The target was the ribosomal silencing factor RsfS: MNKTAEKQALIDKIVEAIQDVKGEDIMIFDLSNIENSVAETFVICSGNSNTQVAALAGSVEKKVRNELHDRPWHVEGAENAMWVLVDYVSVVVHIFQKQVREYYDIEELWGDAVITRIENE

The starting design was a 79-residue minibinder: MKIKKTAKKKIKKRYLKDPEKAAEAFALALGVSVLYEVGDNTFVYVSEDTGRTVTVTFDDDDDDDDDYADVTVTYEYDD

The predicted pose of the binder on its target:
Amino acid sequence: MNKTAEKQALIDKIVEAIQDVKGEDIMIFDLSNIENSVAETFVICSGNSNTQVAALAGSVEKKVRNELHDRPWHVEGAENAMWVLVDYVSVVVHIFQKQVREYYDIEELWGDAVITRIENE
Amino acid sequence: MKIKKTAKKKIKKRYLKDPEKAAEAFALALGVSVLYEVGDNTFVYVSEDTGRTVTVTFDDDDDDDDDYADVTVTYEYDD
Repeated sequence: MNKTAEKQALIDKIVEAIQDVKGEDIMIFDLSNIENSVAETFVICSGNSNTQVAALAGSVEKKVRNELHDRPWHVEGAENAMWVLVDYVSVVVHIFQKQVREYYDIEELWGDAVITRIENE
Repeated sequence: MKIKKTAKKKIKKRYLKDPEKAAEAFALALGVSVLYEVGDNTFVYVSEDTGRTVTVTFDDDDDDDDDYADVTVTYEYDD
């Protein structure tokens, strides 16, 4: 499996894990076509509370570990669960409380990415 | 080995009303959360766990675009 297919499988599994815990407003930011980019891909979602944000992060880690045998390089922010980052190097997962996401306006600041929105059902 | 990546971006000038907030958003997006140093239009963030740094520098002197300013984001880490 080549690196592009491996990254896509990781993205797909992350999205599944987010959907399992009813994460909202799922977006994928592709930064790989930007010259001198500091990152490759973000997967962004929202939870309604710090408890749901923590559950989303746990779901991602558990599903990726169990199904792809992959572990994050770094996890940031899990203690207060206002903005949790789960870093898989090629893909960085961002899990926000909704008001934190609105406060920082990440979508606009990284708007030079190619953005895919995942429809909630 | 130390890796340094630098990206230059355009942002709307309205974000310069609260530049620390904008800088924090860039740093947190890269997993770096602790504000370590503030200089002239420059914010340096560090991760206490990993030692990685994010430096965000704003430059509002683009005469051709009244609505946008430049921001430079530098991400440093050991490989």

The site on RsfS combined a helical stretch (Tyr103 to Trp110, including the acidic Asp105 and Glu108), a largely aromatic sheet surface (Phe42, Trp73, His74, Glu76, Trp83, Leu85 and His94) and a loop from Ile34 to Val38. The binder's first strand lay by this loop, its first helix faced the acidic residues, and its second helix covered the aromatic center. All structures and effects described here were predicted from a model and were not verified by experiment. Every substitution was made in the binder and compared with the working design, the best found up to that point.

## Design 1

Leu28Gly removed a second-helix side chain that rested against target Trp83 and Tyr104. The design was predicted to bind better and became the working design. Gly28 only grazed target Trp83, Leu85 and His94, so the gain may have come from letting the helix settle with less crowding.

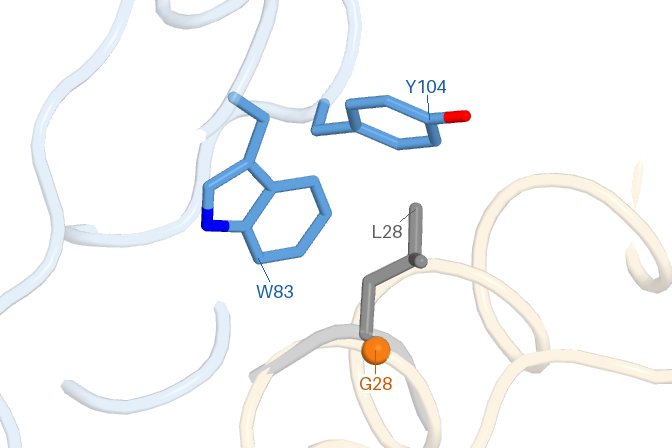
Leu28Gly beside target Trp83 and Tyr104, with the old side chain gray, the new residue orange and target residues blue. Throughout, dashed lines are the polar contacts of just the one model drawn; the text goes by what most predictions agree on, which may be fewer bonds.

## Design 2

Glu24Asp+Ala29Phe altered a hydrogen-bond partner of target Tyr104 and a small residue against target Phe42 and Trp110. The pair ranked far worse. The shorter Asp24 lost the hydrogen bond. Phe29 reached further hydrophobic target residues, including Trp83 and Phe96, but binder Lys9 and Leu30 left Trp110, suggesting that the ring displaced its neighbors.

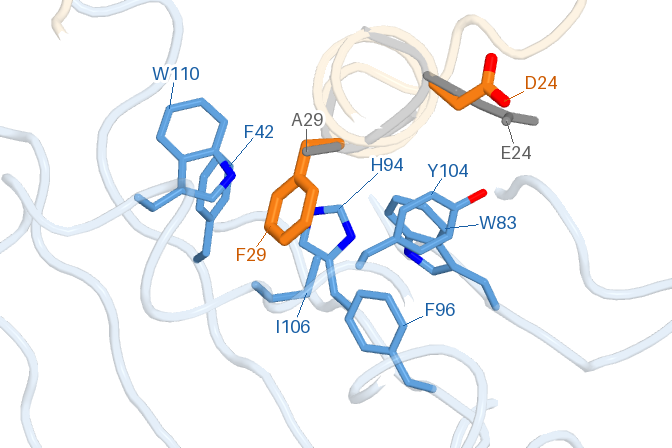
Glu24Asp+Ala29Phe with target Phe42, Trp83, Tyr104 and Trp110.

## Design 3

Arg14His+Tyr15Leu+Ala25Gly replaced a salt bridge and a hydrogen bond to target Asp105, along with a methyl group against target Tyr104. Predicted binding was far worse, and the model could not place the binder reliably. Weaker pairing with the acidic patch was one possible cause, a glycine-loosened helix another.

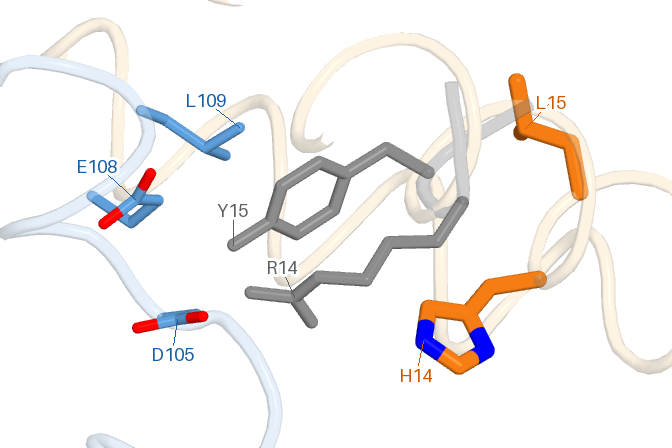
Arg14His and Tyr15Leu, overlaid on the earlier pose, near target Asp105, Glu108 and Leu109.

## Design 4

Glu24Pro+Gly28Tyr+Ala29Gly changed the second helix where it met target Tyr104, Trp83 and Phe42, respectively. This design ranked far worse, with no dependable binding pose. Proline and glycine both tend to destabilize helices, and tyrosine returned bulk to position 28, so any of them could have been responsible.

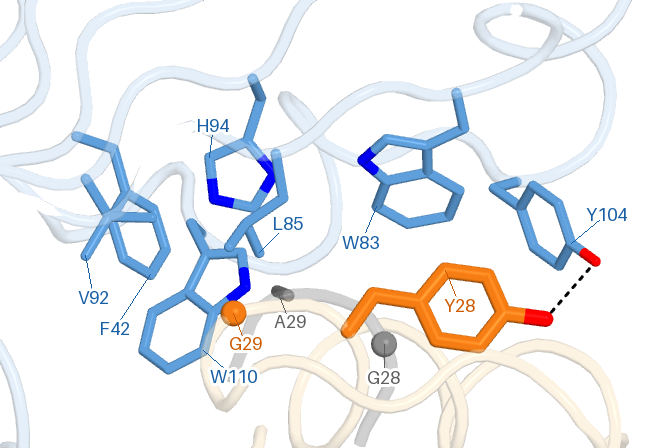
Gly28Tyr and Ala29Gly among target Phe42, Trp83, His94 and Trp110.

## Design 5

In Lys5Ile+Ala29Ser+Arg52Ser, the original residues lay against target Val38, Phe42 and Trp110, and Trp73, respectively. The ranking was essentially unchanged, and the working design was retained. Ile5 added contact with target Asn36 and Ser29 hydrogen-bonded to Trp110, while Ser52 scarcely reached Trp73. Gains and losses may have canceled.

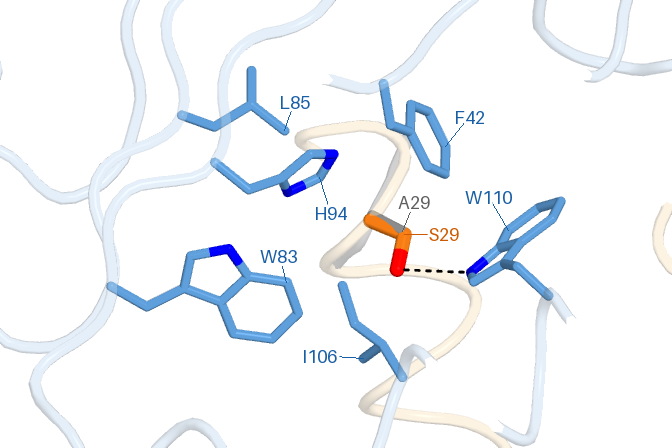
Ala29Ser beside target Phe42, His94 and Trp110.

## Design 6

Arg14Gln+Lys21Tyr+Tyr75Phe involved a salt bridge to target Asp105, a hydrogen bond to the backbone of target Tyr103, and a contact with target Val38. The variant was predicted to bind far worse, and its placement was uncertain. Removing positive charges near an acidic surface could have contributed.

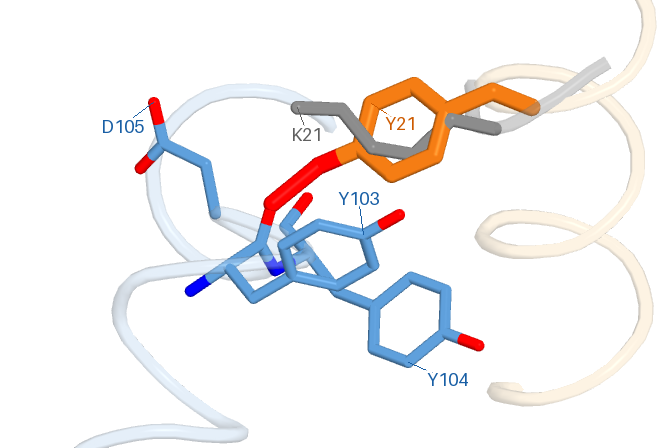
Lys21Tyr near target Tyr103, Tyr104 and Asp105.

## Design 7

Lys9Arg exchanged a first-strand residue that lay along target Trp110 and formed a salt bridge with Asp112. It ranked worse. Arg9 preserved both interactions, reached target Ile34 and hydrogen-bonded to the Leu109 backbone, but binder Tyr15 lost packing against Asp105, and Leu30 against Trp110. These mixed changes did not clearly explain the decline.

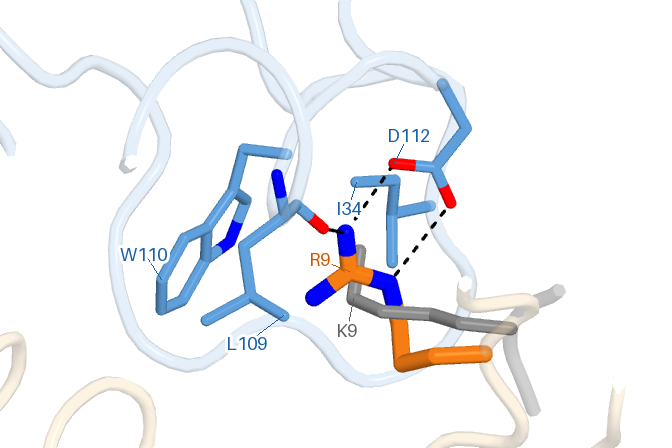
Lys9Arg with target Ile34, Leu109, Trp110 and Asp112.

## Design 8

Lys9Phe+Tyr15Asn+Gly28Trp replaced the partner of target Asp112, a ring against target Asp105, Glu108 and Leu109, and the glycine near target Trp83. The combination ranked far worse. Phe9 could not form the salt bridge, and Asn15 no longer covered Glu108. Trp28 met Trp83, but binder Ser33 lost its hydrogen bond to target Glu76, possibly because the added bulk shifted the helix.

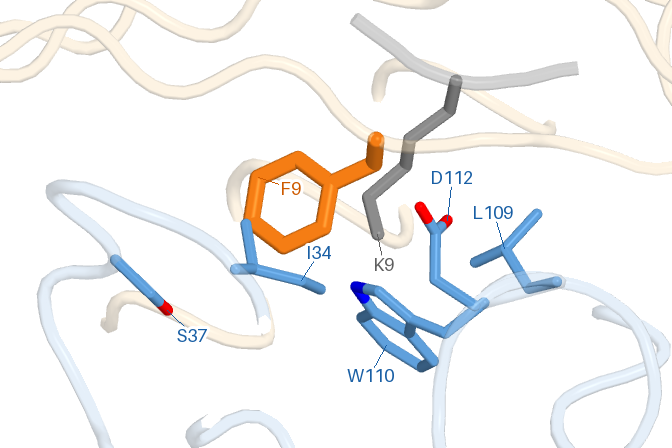
Lys9Phe with target Ile34, Trp110 and Asp112.

## Design 9

Ala29Ser+Ser47Asn changed the alanine against target Phe42 and Trp110 and a third-strand serine with no lasting target contact. Predicted binding was better, and both substitutions entered the working design. Ser29 again hydrogen-bonded to Trp110, Asn47 hydrogen-bonded to target Glu76, and binder Asp49 no longer sat near that like-charged residue. Since Ser29 had also appeared in the neutral design 5, Asn47 was a plausible contributor, though neither was tested alone.

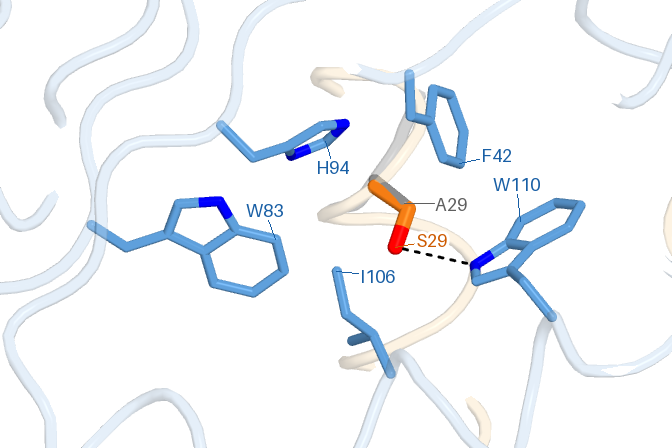
Ala29Ser with target Phe42, Trp83, His94 and Trp110.

## Design 10

Ala7Gln+Arg14Pro+Val54Leu concerned peripheral residues: Ala7 brushed target Asn36 and Val38, Arg14 now only skimmed Asp105 and Glu108, and Val54 had no persistent contact. The design ranked worse. Gln7 hydrogen-bonded to the target Val38 backbone, while Pro14 and Leu54 stayed clear of the target. Losing the charge at position 14, or straining its helix, may have outweighed the new bond.

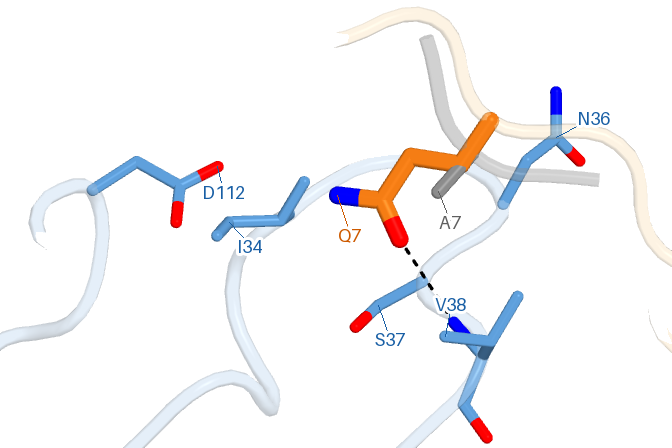
Ala7Gln beside target Asn36, Ser37 and Val38.

## Design 11

Tyr15Ser+Gly31Ile shortened the residue bonded to target Asp105 and enlarged a loop glycine bordering target Glu76 and Leu85. The result was predicted to bind far worse, and no reliable complex emerged. Serine was probably too short to span the acidic patch, and isoleucine may have hindered the turn after the second helix.

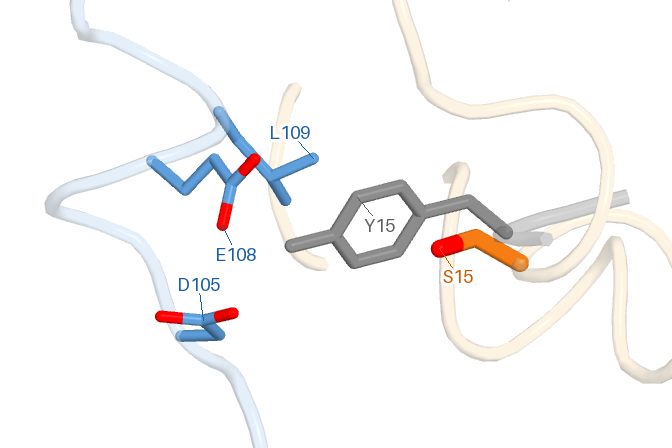
Tyr15Ser, overlaid on the earlier pose, near target Asp105, Glu108 and Leu109.

## Design 12

Arg14Ser+Ser29Asn+Leu30Ile altered a marginal contact with the acidic patch, the hydroxyl bonded to target Trp110, and a leucine against target Val38. It ranked far worse and could not be positioned with confidence. A larger polar group at position 29 or a β-branched residue within the helix might have disturbed the central packing.

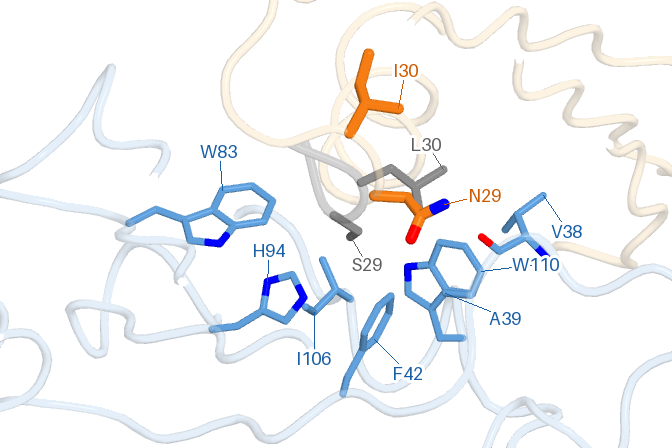
Ser29Asn and Leu30Ile, overlaid on the earlier pose, near target Val38, Phe42 and Trp110.

## Design 13

Ala7Met+Lys9Arg+Tyr15Arg changed the alanine at the edge of the target loop, the lysine paired with target Asp112, and the tyrosine bonded to target Asp105. The design was predicted to bind better, and all three substitutions were carried forward. Met7 nestled against target Asn36, Ser37 and Trp110, and Arg9 repeated its contacts from design 7. Arg15 formed salt bridges with target Asp105 and Glu108 and hydrogen bonds to the backbone of Tyr104 and Asp105, while retaining contact with Leu109. Because Lys9Arg alone had ranked worse, the benefit more likely came from the other substitutions or from the combination.

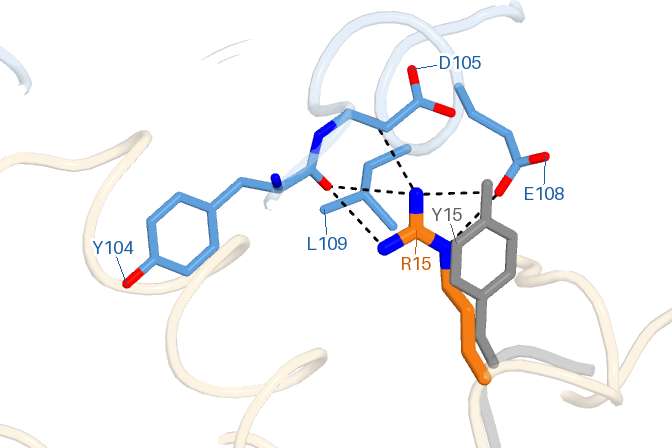
Tyr15Arg with target Tyr104, Asp105, Glu108 and Leu109.

## Design 14

Thr6Ile+Met7Gln replaced a threonine whose backbone bonded to target Asn36 and the methionine touching target Asn36, Ser37 and Trp110. The pair ranked worse. Ile6 kept the backbone bond. Gln7 hydrogen-bonded to the loop backbone but gave up Ser37 and Trp110, suggesting that polar contacts did not compensate for the lost packing.

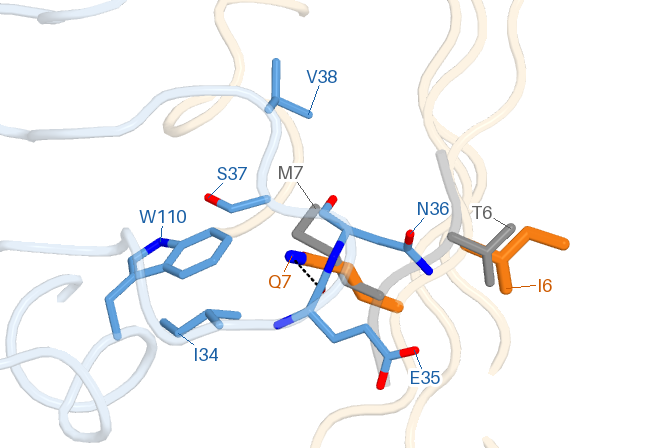
Thr6Ile+Met7Gln along target Ile34 to Val38 and Trp110.

## Design 15

Glu24Pro+Ala25Gly+Tyr75Phe changed two helix residues against target Tyr104 and a tyrosine against target Val38. Predicted binding was far worse. Phe75 kept its contact, but Pro24 lost the hydrogen bond to Tyr104, Gly25 made only glancing contacts, and binder Lys21 released the target Tyr103 backbone. Adjacent proline and glycine probably weakened the helix.

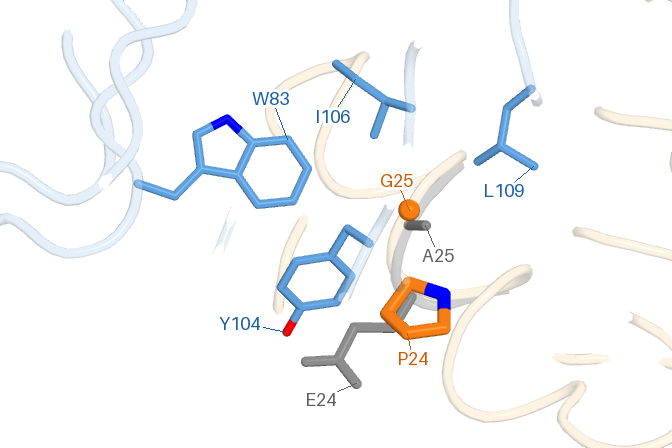
Glu24Pro and Ala25Gly near target Trp83, Tyr104, Ile106 and Leu109.

## Design 16

Arg14Glu+Ser29Pro+Ser33Glu replaced residues that paired with target Glu108, Trp110 and Glu76, respectively. This design ranked far worse. The binder shifted, with Pro29 moving toward target Glu76, Trp83 and Leu85, and neither new glutamate held a contact. Repulsion from the acidic target residues and distortion of the helix were both plausible causes.

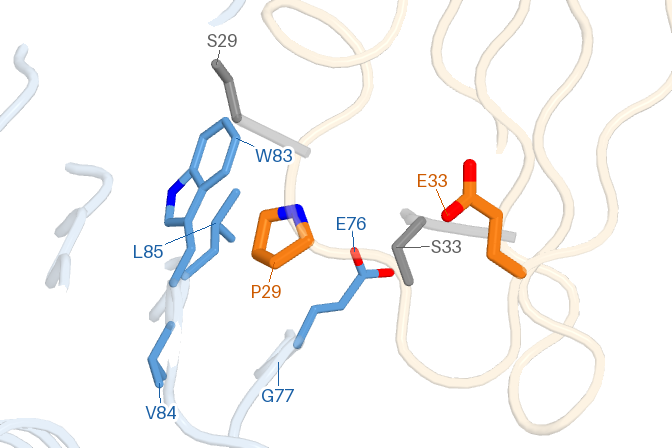
Ser29Pro and Ser33Glu, with the old binder overlaid on the new pose, near target Glu76, Trp83 and Leu85.

## Design 17

Thr6Ile+Met7Gln+Arg52Pro repeated design 14 and also replaced a fourth-strand arginine lying against target Trp73. It ranked far worse than the working design. Gln7 again left target Trp110, and both Pro52 and binder Thr50 lost touch with Trp73. The steeper decline than in design 14 pointed to proline, which may have distorted the strand, since serine had been tolerated here in design 5.

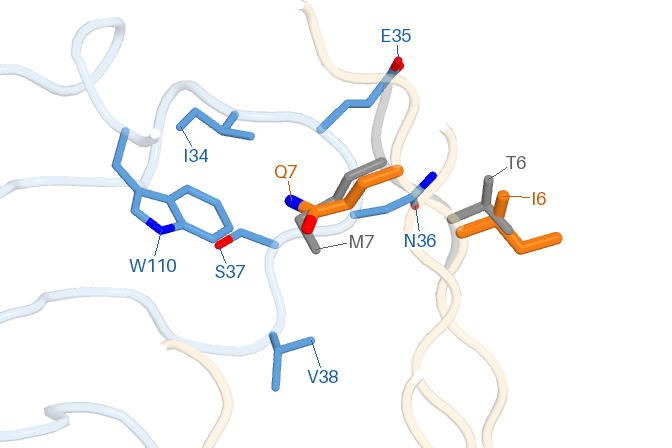
Thr6Ile and Met7Gln beside target Glu35, Asn36, Ser37 and Trp110.

## Design 18

Met7Gln alone replaced the methionine between the target loop and Trp110. The design was predicted to bind worse. Gln7 hydrogen-bonded to the target Glu35 backbone but lost Ser37 and Trp110, and binder Arg9 no longer reached Ile34. This isolated change supported a preference for a flexible hydrophobic side chain over a polar one of similar length.

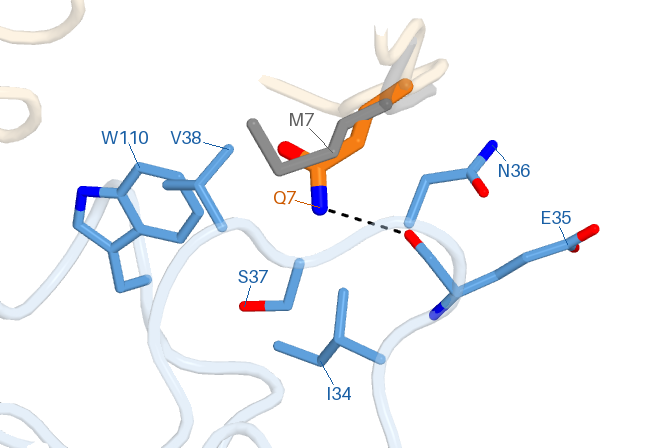
Met7Gln with target Glu35, Asn36, Ser37 and Trp110.

## The final design

Design 13 was the best overall. It carried Ala7Met+Lys9Arg+Tyr15Arg+Leu28Gly+Ala29Ser+Ser47Asn, ranked far better than the starting design, and had a confidently predicted interface.

Its sequence was: MKIKKTMKRKIKKRRLKDPEKAAEAFAGSLGVSVLYEVGDNTFVYVNEDTGRTVTVTFDDDDDDDDDYADVTVTYEYDD

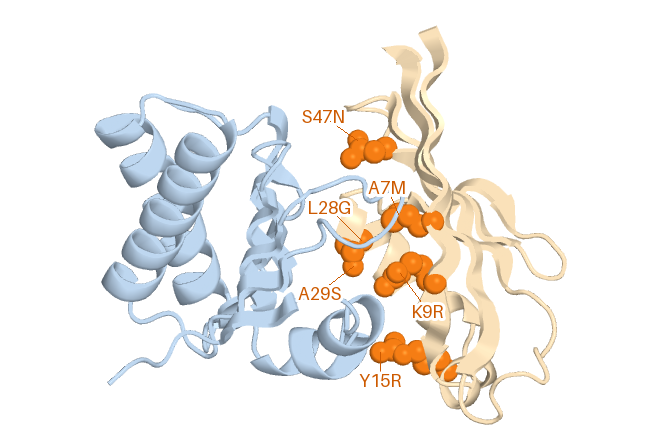
The final complex, with the target pale blue, the binder pale orange and side chains that differ from the start as orange spheres.

At the aromatic center of RsfS, the predictions favored an intact helix with small residues: glycine at binder position 28, and serine or alanine at 29 against target Phe42 and Trp110. Binder Phe26 and Leu30 supplied hydrophobic packing around Trp110, while Lys21, Glu24 and Ala25 held target Tyr103 and Tyr104. Methionine at position 7 suited the space between Trp110 and the loop.

Around that center, the favored design offered long, positive side chains to the target's acidic residues, at positions 14 and 15 for Asp105 and Glu108 and at 9 for Asp112, although arginine at 9 was no improvement by itself. Neutral hydrogen-bond donors at 33 and 47 met target Glu76, and Thr50 and Arg52 covered Trp73. Though mostly drawn from combined substitutions, the predictions argued against bulk at 28 or 29, short side chains at 15, negative charge facing the acidic residues, and proline in the contacting helices or strands.